Minibinder variants against a bacterial DUF503 domain-containing protein

Target, a DUF503 domain-containing protein or one domain of it: MVIGSLRVLVEIPGNNSLKGKRRVVKSLMERIKNKFNVSVAEVEHQDEHRLATIGIALVTNDTAFANRVLNQIVNLVDEFGEVVLLDYLIEIV

Starting binder: MSYEFKRQIKLALNDISLAIELYKDDPEMVEKLSGIAEIIRAMLEGGEENLEALRAVSRAARNLIAKKAASQ

In silico complex, binder last:
């Protein structure tokens, strides 16, 4: 049994309000939660208009499966359209 | 946030804290477990509710505790 974690750092281009950022981030997190059986939350930059760090945790018995799912989530973020993926970090515990 | 979800966040954080204490002589493991705790703690401020996924984190933390105890 392993815990896979993912942090994604995203920019919300052209956003000038915290309310606008929260709408985009919530939409992205709902998309992730609805497609994958994961824990997901915004972990940093909560008070910034244009940046968010989203944290994801996944539990499985198969390290290769964890890596595949976390990479699929990275691709989802990269393709979401309302954000720019700036960086990500995958870790297996 | 539902009462059950909030309670499960706190239980998961407690399980992770116990795992961190047991692994205190492994700085890389402590760093990774602390990162997971940070994600779970952030759910108190409005993460998406997935009770099944959150309970799995508790079980995995408990499994880490059992593995460490068995290796000593």
């Amino acid at each position: 049994m392993v815990i896979g974690s993912l942090r994604v750092l995203v920019e919300i281009p052209g956003n000038n309000s915290l309310k606008g950022k929260r709408r985009v981030v919530k939409s992205l997190m709902e998309r992730i939660k609805n497609k994958f059986n994961v824990s997901v939350a915004e972990v940093e930059h909560q008070d910034e208009h244009r940046l968010a760090t989203i944290g994801i945790a996944l539990v499985t018995n198969d390290t290769a499966f964890a890596n595949r799912v976390l990479n699929q989530i990275v691709n989802l973020v990269d393709e979401f359209g309302e954000v720019v993926l700036l960086d990500y970090l995958i870790e297996i515990v | 946030m539902s009462y059950e979800f909030k309670r499960q966040i706190k239980l998961a954080l407690n399980d992770i804290s116990l795992a961190i204490e047991l692994y205190k002589d492994d700085p890389e493991m402590v760093e990774k477990l602390s990162g997971i705790a940070e994600i779970i703690r952030a759910m108190l401020e409005g993460g998406e509710e997935n009770l099944e996924a959150l309970r799995a984190v508790s079980r995995a933390a408990r499994n880490l505790i059992a593995k460490k105890a068995a290796s000593q």

All structures and binding effects described here are computed predictions, not laboratory measurements.

Step 1, I36→V + E48→F, renders the binder far less sticky in the prediction than the starting design, which remains the running best. Originally, binder I36 in helix 2 rests on target I3 and V93. Binder E48, in the loop after that helix, forms a salt bridge with target K26 and lies against M29, E30, K33 and V40. The variant has no reliable bound structure, and the effects of the two edits cannot be separated.

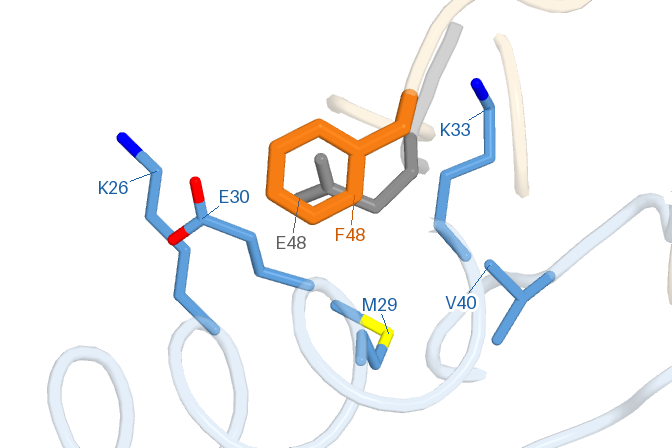
E48→F is shown with the old side chain in gray, the new one in orange, and target K26, M29, E30, K33 and V40 in blue. Dashes in these pictures mark polar contacts in a single prediction; only those that persist from model to model count as bonds in the text.

With M29→I + N50→V in step 2, the modelled complex is far looser than with the running best, and its arrangement is uncertain. Before the edits, binder M29 in helix 2 touches target V93, while loop residue N50 hydrogen-bonds to target N37 and the backbone of V38. A valine side chain cannot form hydrogen bonds, which may account for part of the loss.

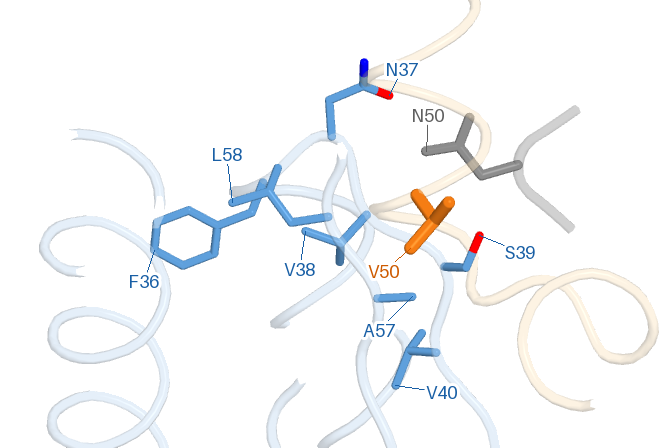
N50→V is overlaid on the earlier pose near target N37, V38 and S39.

The I39→E + E48→P variant of step 3 shows much poorer predicted binding and finds no dependable position on the target. Binder I39 in helix 2 ordinarily sits against target R7, V43 and G55. Burying a carboxylate there could be costly even with an arginine nearby, but the loop changes too, since proline cannot keep the salt bridge to target K26.

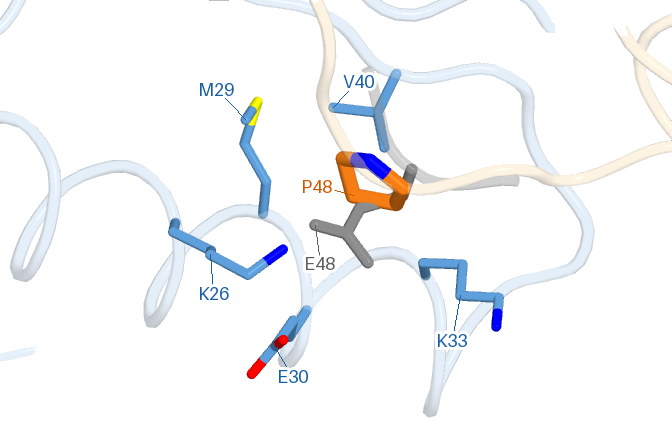
E48→P is laid onto the earlier pose beside target K26, M29, E30, K33 and V40.

In step 4, M43→Y + R59→M is predicted to make the binder much less sticky. At binder position 43 in helix 2, tyrosine keeps methionine's packing against target S39 and A41 and adds hydrogen bonds to S39 and the V40 backbone. In helix 3, binder M59 settles against target M1, which the arginine only grazes. Binder E48 also gains a salt bridge to target K33, but binder G35 and I39 both lose their contacts with target R7. That loss may outweigh the gains, so new hydrogen bonds alone are a poor guide.

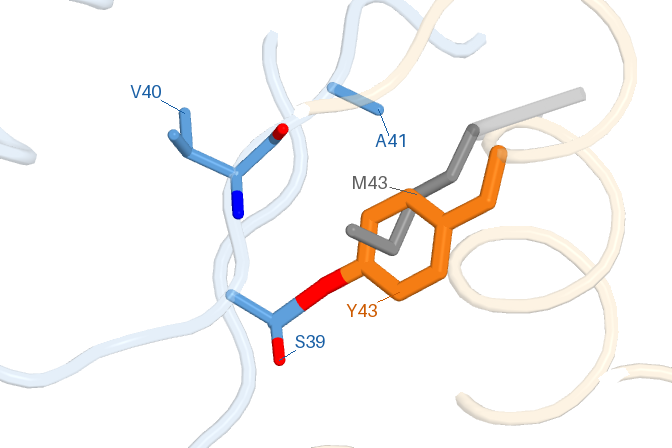
M43→Y appears with target S39, V40 and A41.

The complex bearing K32→V + E49→S in step 5 is expected to be far looser than with the running best. Binder K32 in helix 2 lies along target V93, whereas loop residue E49 only brushes target K33. Valine is shorter than lysine and less suited to a helix, a possible cause, though there is no trustworthy structure of the variant complex to support it.

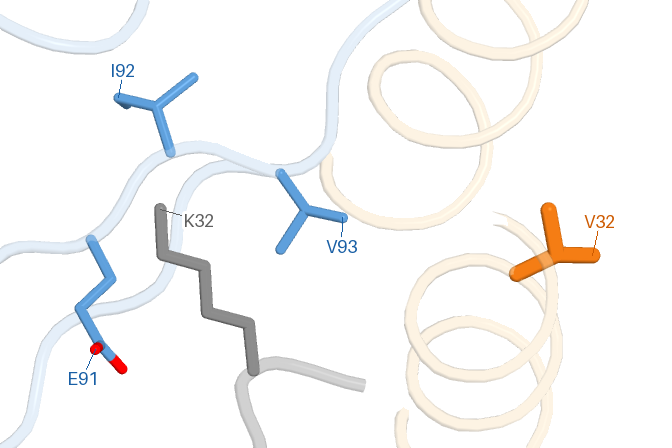
K32→V is superimposed on the earlier pose near target E91, I92 and V93.

The M43→L variant of step 6 shows much poorer computed binding, with no well-defined placement. Leucine is hydrophobic like methionine, but it is branched and less flexible. The fit against target S39 and A41 therefore seems to depend on side-chain shape.

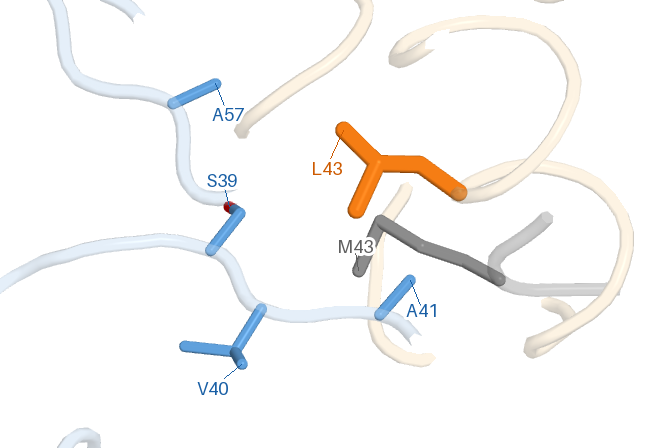
M43→L is shown beside target S39, V40, A41 and A57.

In step 7, A42→N + N50→F leaves the binder far less sticky in the prediction, and its docking is unresolved. Asparagine brings a larger, polar group to the spot where binder A42 in helix 2 meets target V43. Phenylalanine removes the binder's amide next to target N37 and V38. Either change could be responsible.

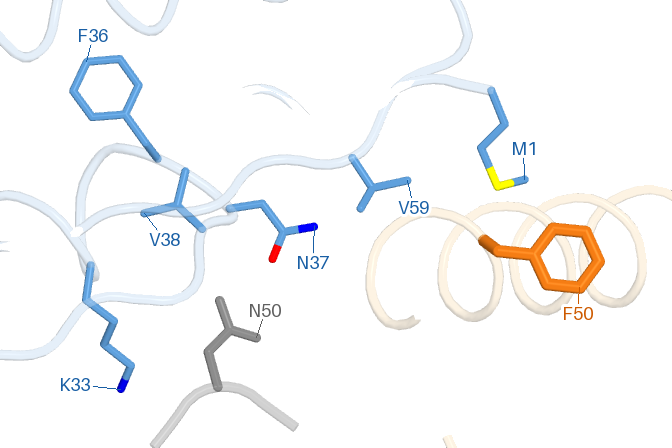
N50→F is overlaid on the earlier pose near target F36, N37 and V38.

With L33→V + A53→W in step 8, the predicted complex is much looser than with the running best and has no settled geometry. Binder L33 in helix 2 normally touches target V93, and binder A53 in helix 3 sits against target V38. Tryptophan may be too large for that space, although the shorter valine could also contribute.

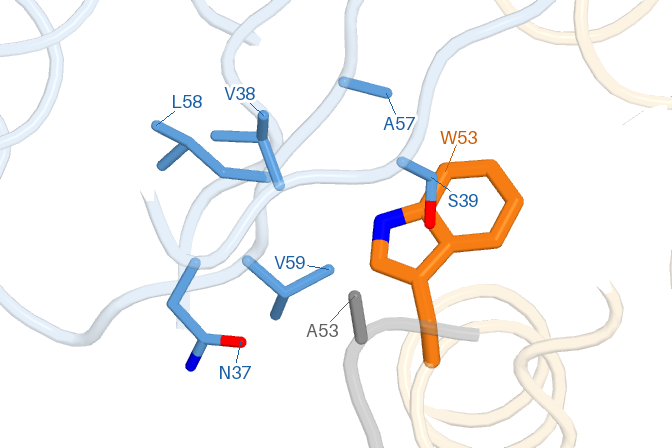
A53→W appears among target N37, V38, S39 and V59.

The A56→F variant of step 9 shows far poorer predicted binding and cannot be placed with confidence. Binder A56 in helix 3 meets target V59 with just a methyl group. The helix probably passes too close to the target here to admit an aromatic ring.

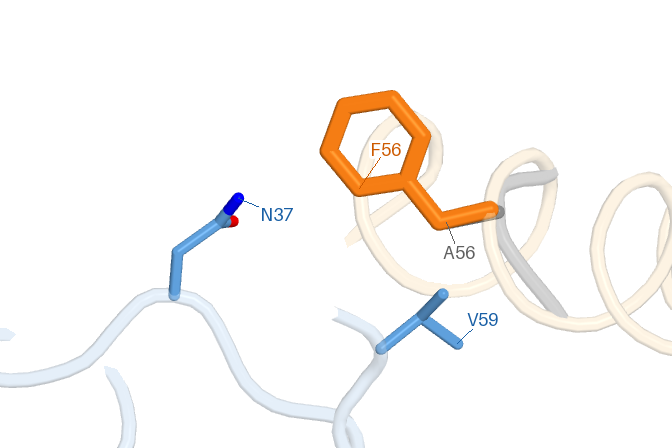
A56→F is shown with target N37 and V59.

In step 10, I39→S renders the modelled binder much less sticky, with no clear binding mode. Small, polar serine is unlikely to fill the space that isoleucine occupies against target R7, V43 and G55. Because this edit comes alone, it points to binder position 39 as an important hydrophobic anchor.

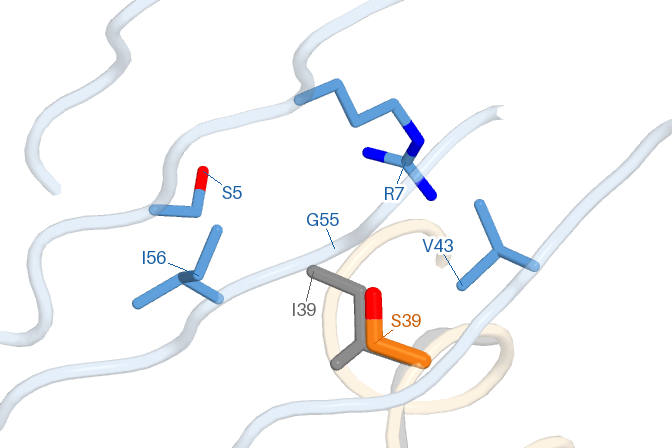
I39→S is laid onto the earlier pose near target R7, V43, G55 and I56.

The complex bearing L54→G in step 11 is computed to be far looser than with the running best. Binder L54 in helix 3 only skims target S39, and glycine makes no consistent contact. Elsewhere, binder L33 leaves target V93, binder I39 leaves target R7, binder K32 reaches target E91, and the salt bridge from binder E48 moves from target K26 to K33. These scattered shifts suggest that leucine supports the binder's own fold, which flexible glycine may loosen.

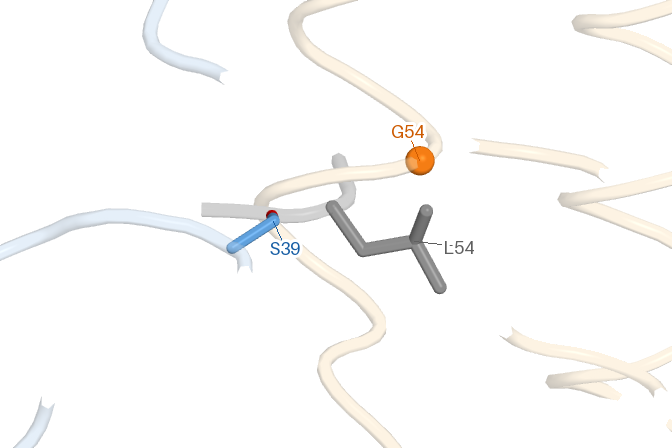
L54→G appears beside target S39.

The M43→Q + E48→P variant of step 12 shows better predicted binding and replaces the starting design as the running best. Binder Q43 lies only lightly against target S39, V40 and A41, and binder I39 gains a contact with target I56. Binder P48 keeps the packing against target M29, E30, K33 and V40. It gives up the salt bridge to K26 and the backbone hydrogen bond to V40, but also removes a negative charge close to target E30.

Less repulsion and a stiffer loop could explain the gain, although neither edit is tested alone. Since P48 is acceptable here, I39→E becomes the likelier cause of the loss in step 3.

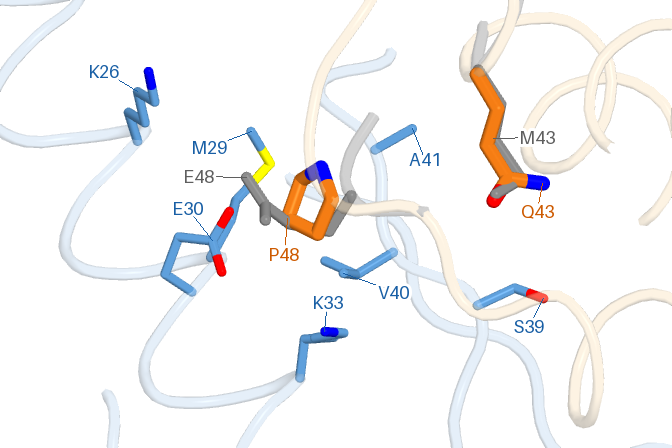
M43→Q + E48→P is shown with target K26, M29, E30, K33, S39, V40 and A41.

In step 13, N50→A is predicted to make the binder far less sticky than the running best, which now carries Q43 and P48. No reliable complex emerges. Alanine adds no bulk, so the likely cause is the loss of the loop's hydrogen bonds to target N37 and the V38 backbone. The same reading fits the earlier variants with valine and phenylalanine here.

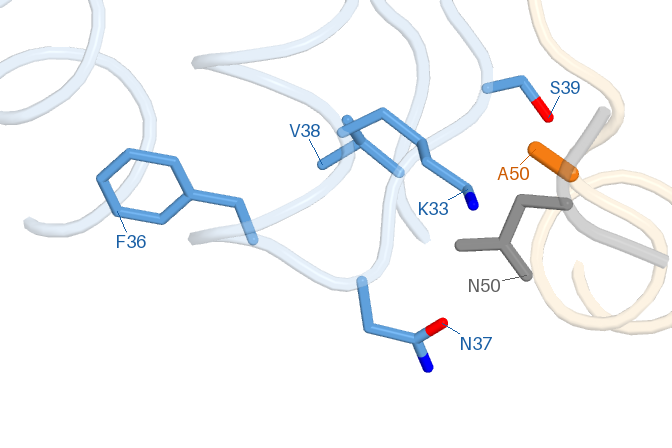
N50→A is superimposed on the earlier pose near target F36, N37 and V38.

With A53→F in step 14, the modelled complex is much looser than with the running best, and the binder's position is uncertain. A ring replaces the methyl group facing target V38, this time without a second edit. Crowding is the simplest inference, and it also fits the tryptophan in step 8.

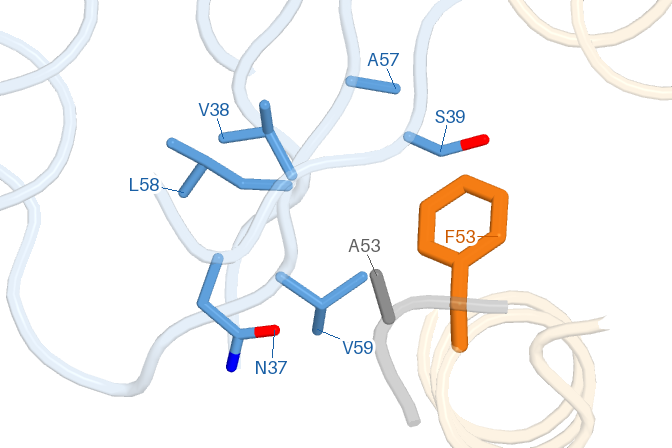
A53→F appears among target N37, V38, S39 and V59.

The E38→D variant of step 15 shows essentially unchanged predicted binding, and the edit is not carried forward. Both acids form a salt bridge from binder helix 2 to target R7, so this pairing appears to tolerate a side chain shorter by one carbon.

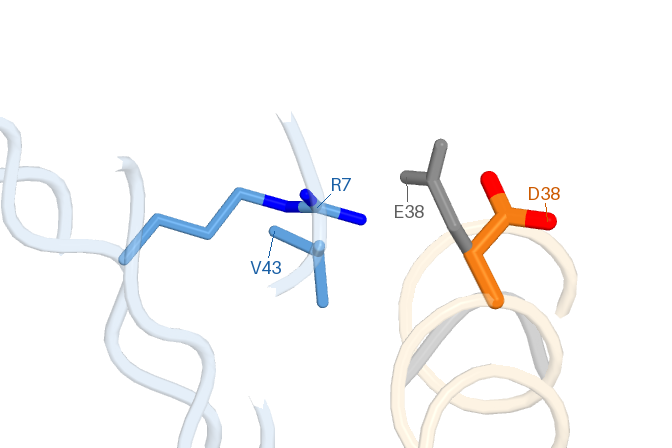
E38→D is shown with target R7 and V43.

In step 16, M29→T renders the binder stickier in the prediction and joins Q43 and P48 in the running best. Threonine touches target V93 as methionine does, and binder K32, about a turn along helix 2, gains a contact with target E91. The smaller side chain may let this part of the helix settle more comfortably against the target's terminal strand.

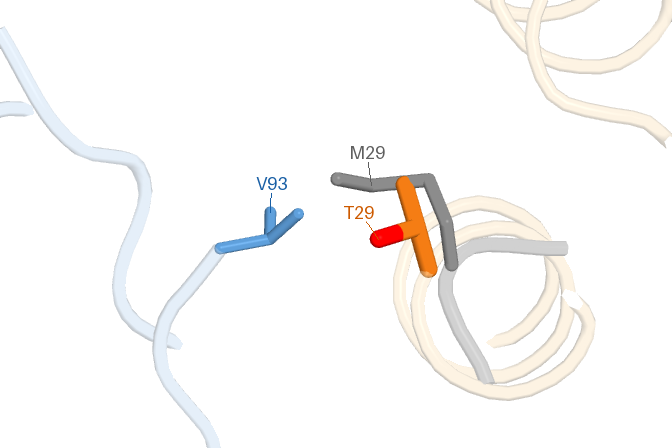
Binder M29→T appears beside target V93.

The complex bearing I36→E + V57→K in step 17 is expected to be far looser than with the running best, and it lacks a dependable structure. Binder I36 rests on target I3, and binder V57 in helix 3 just reaches target I3 and V59. Both edits put charges against a nonpolar patch, where shedding water is probably costly, but their separate shares are unknown.

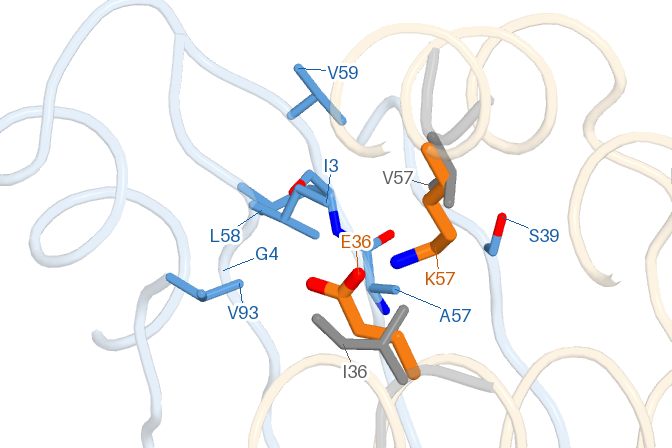
I36→E + V57→K is overlaid on the earlier pose near target I3, V59 and V93.

The I39→S + A60→L variant of step 18 shows much poorer computed binding, with no convincing placement. Serine again replaces the binder's isoleucine, here lying against target R7, V43, G55 and I56. In helix 3, leucine might crowd the spot where binder A60 meets target M1, I3 and V59. However, I39→S is harmful alone in step 10, so little can be concluded about position 60.

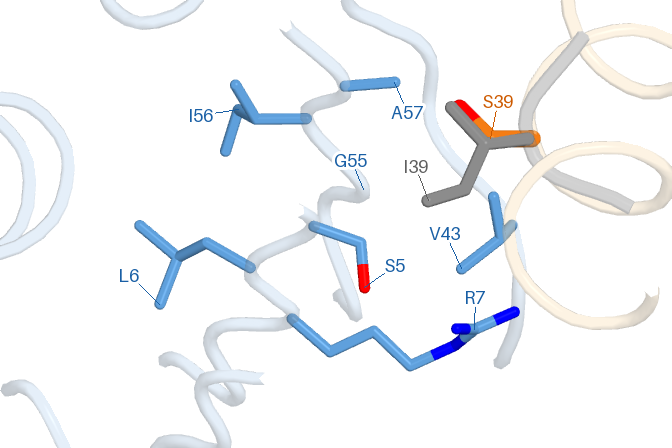
I39→S is laid onto the earlier pose beside target R7, V43, G55 and I56.

In step 19, R59→A is predicted to make the binder far stickier, and the edit is kept. Both side chains at this helix 3 position make only glancing contact with target M1, while binder N63 now packs against that methionine. The contacts do not explain so large a gain. Removing a long side chain may let the helix seat better, a benefit that the methionine of step 4 would not be expected to share.

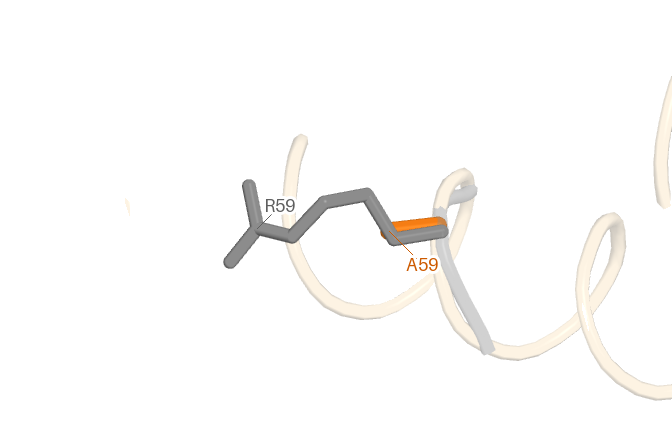
R59→A is shown with no target residue near enough to draw.

The best design overall carries M29→T + M43→Q + E48→P + R59→A, and its predicted binding is far better than that of the starting design, with a confidently modelled interface.

Its sequence: MSYEFKRQIKLALNDISLAIELYKDDPETVEKLSGIAEIIRAQLEGGPENLEALRAVSAAARNLIAKKAASQ

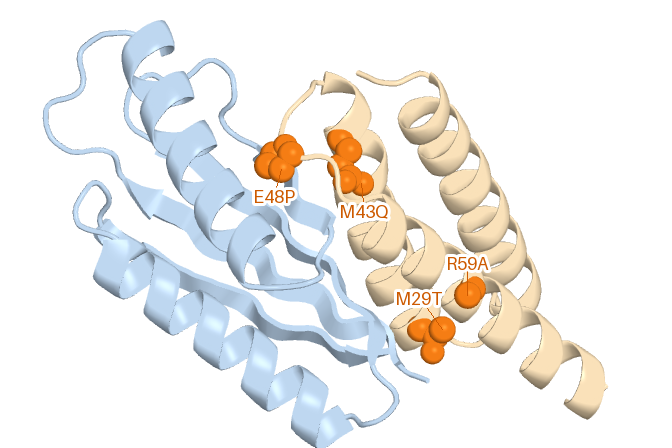
The whole final complex has the target in pale blue, the binder in pale orange, and the side chains that differ from the start as orange spheres.

The predictions favor a binder that lays nonpolar side chains from helix 2 across the target's strands. The clearest case is binder I39, against target V43, G55 and I56. Binder I36 on target I3, A42 on target V43, and K32 along target E91 and V93 also look worth keeping, though they are changed only in pairs of edits. Threonine is preferred to methionine at binder position 29, and either acid at position 38 pairs with target R7, which also hydrogen-bonds to the backbone of binder G35.

In the binder's loop, the predictions favor N50 for its hydrogen bonds to target N37 and V38, and proline at position 48 against the target helix, together with glutamine at nearby position 43. In binder helix 3 they favor alanine at positions 53, 56 and 59 and leucine over glycine at 54, with A60 retained against target M1, I3 and V59. They argue against aromatic rings at binder positions 53 and 56, leucine at 43, a small polar residue at 39, loss of the amide at 50, and probably charges facing the nonpolar patch at target I3 and V59.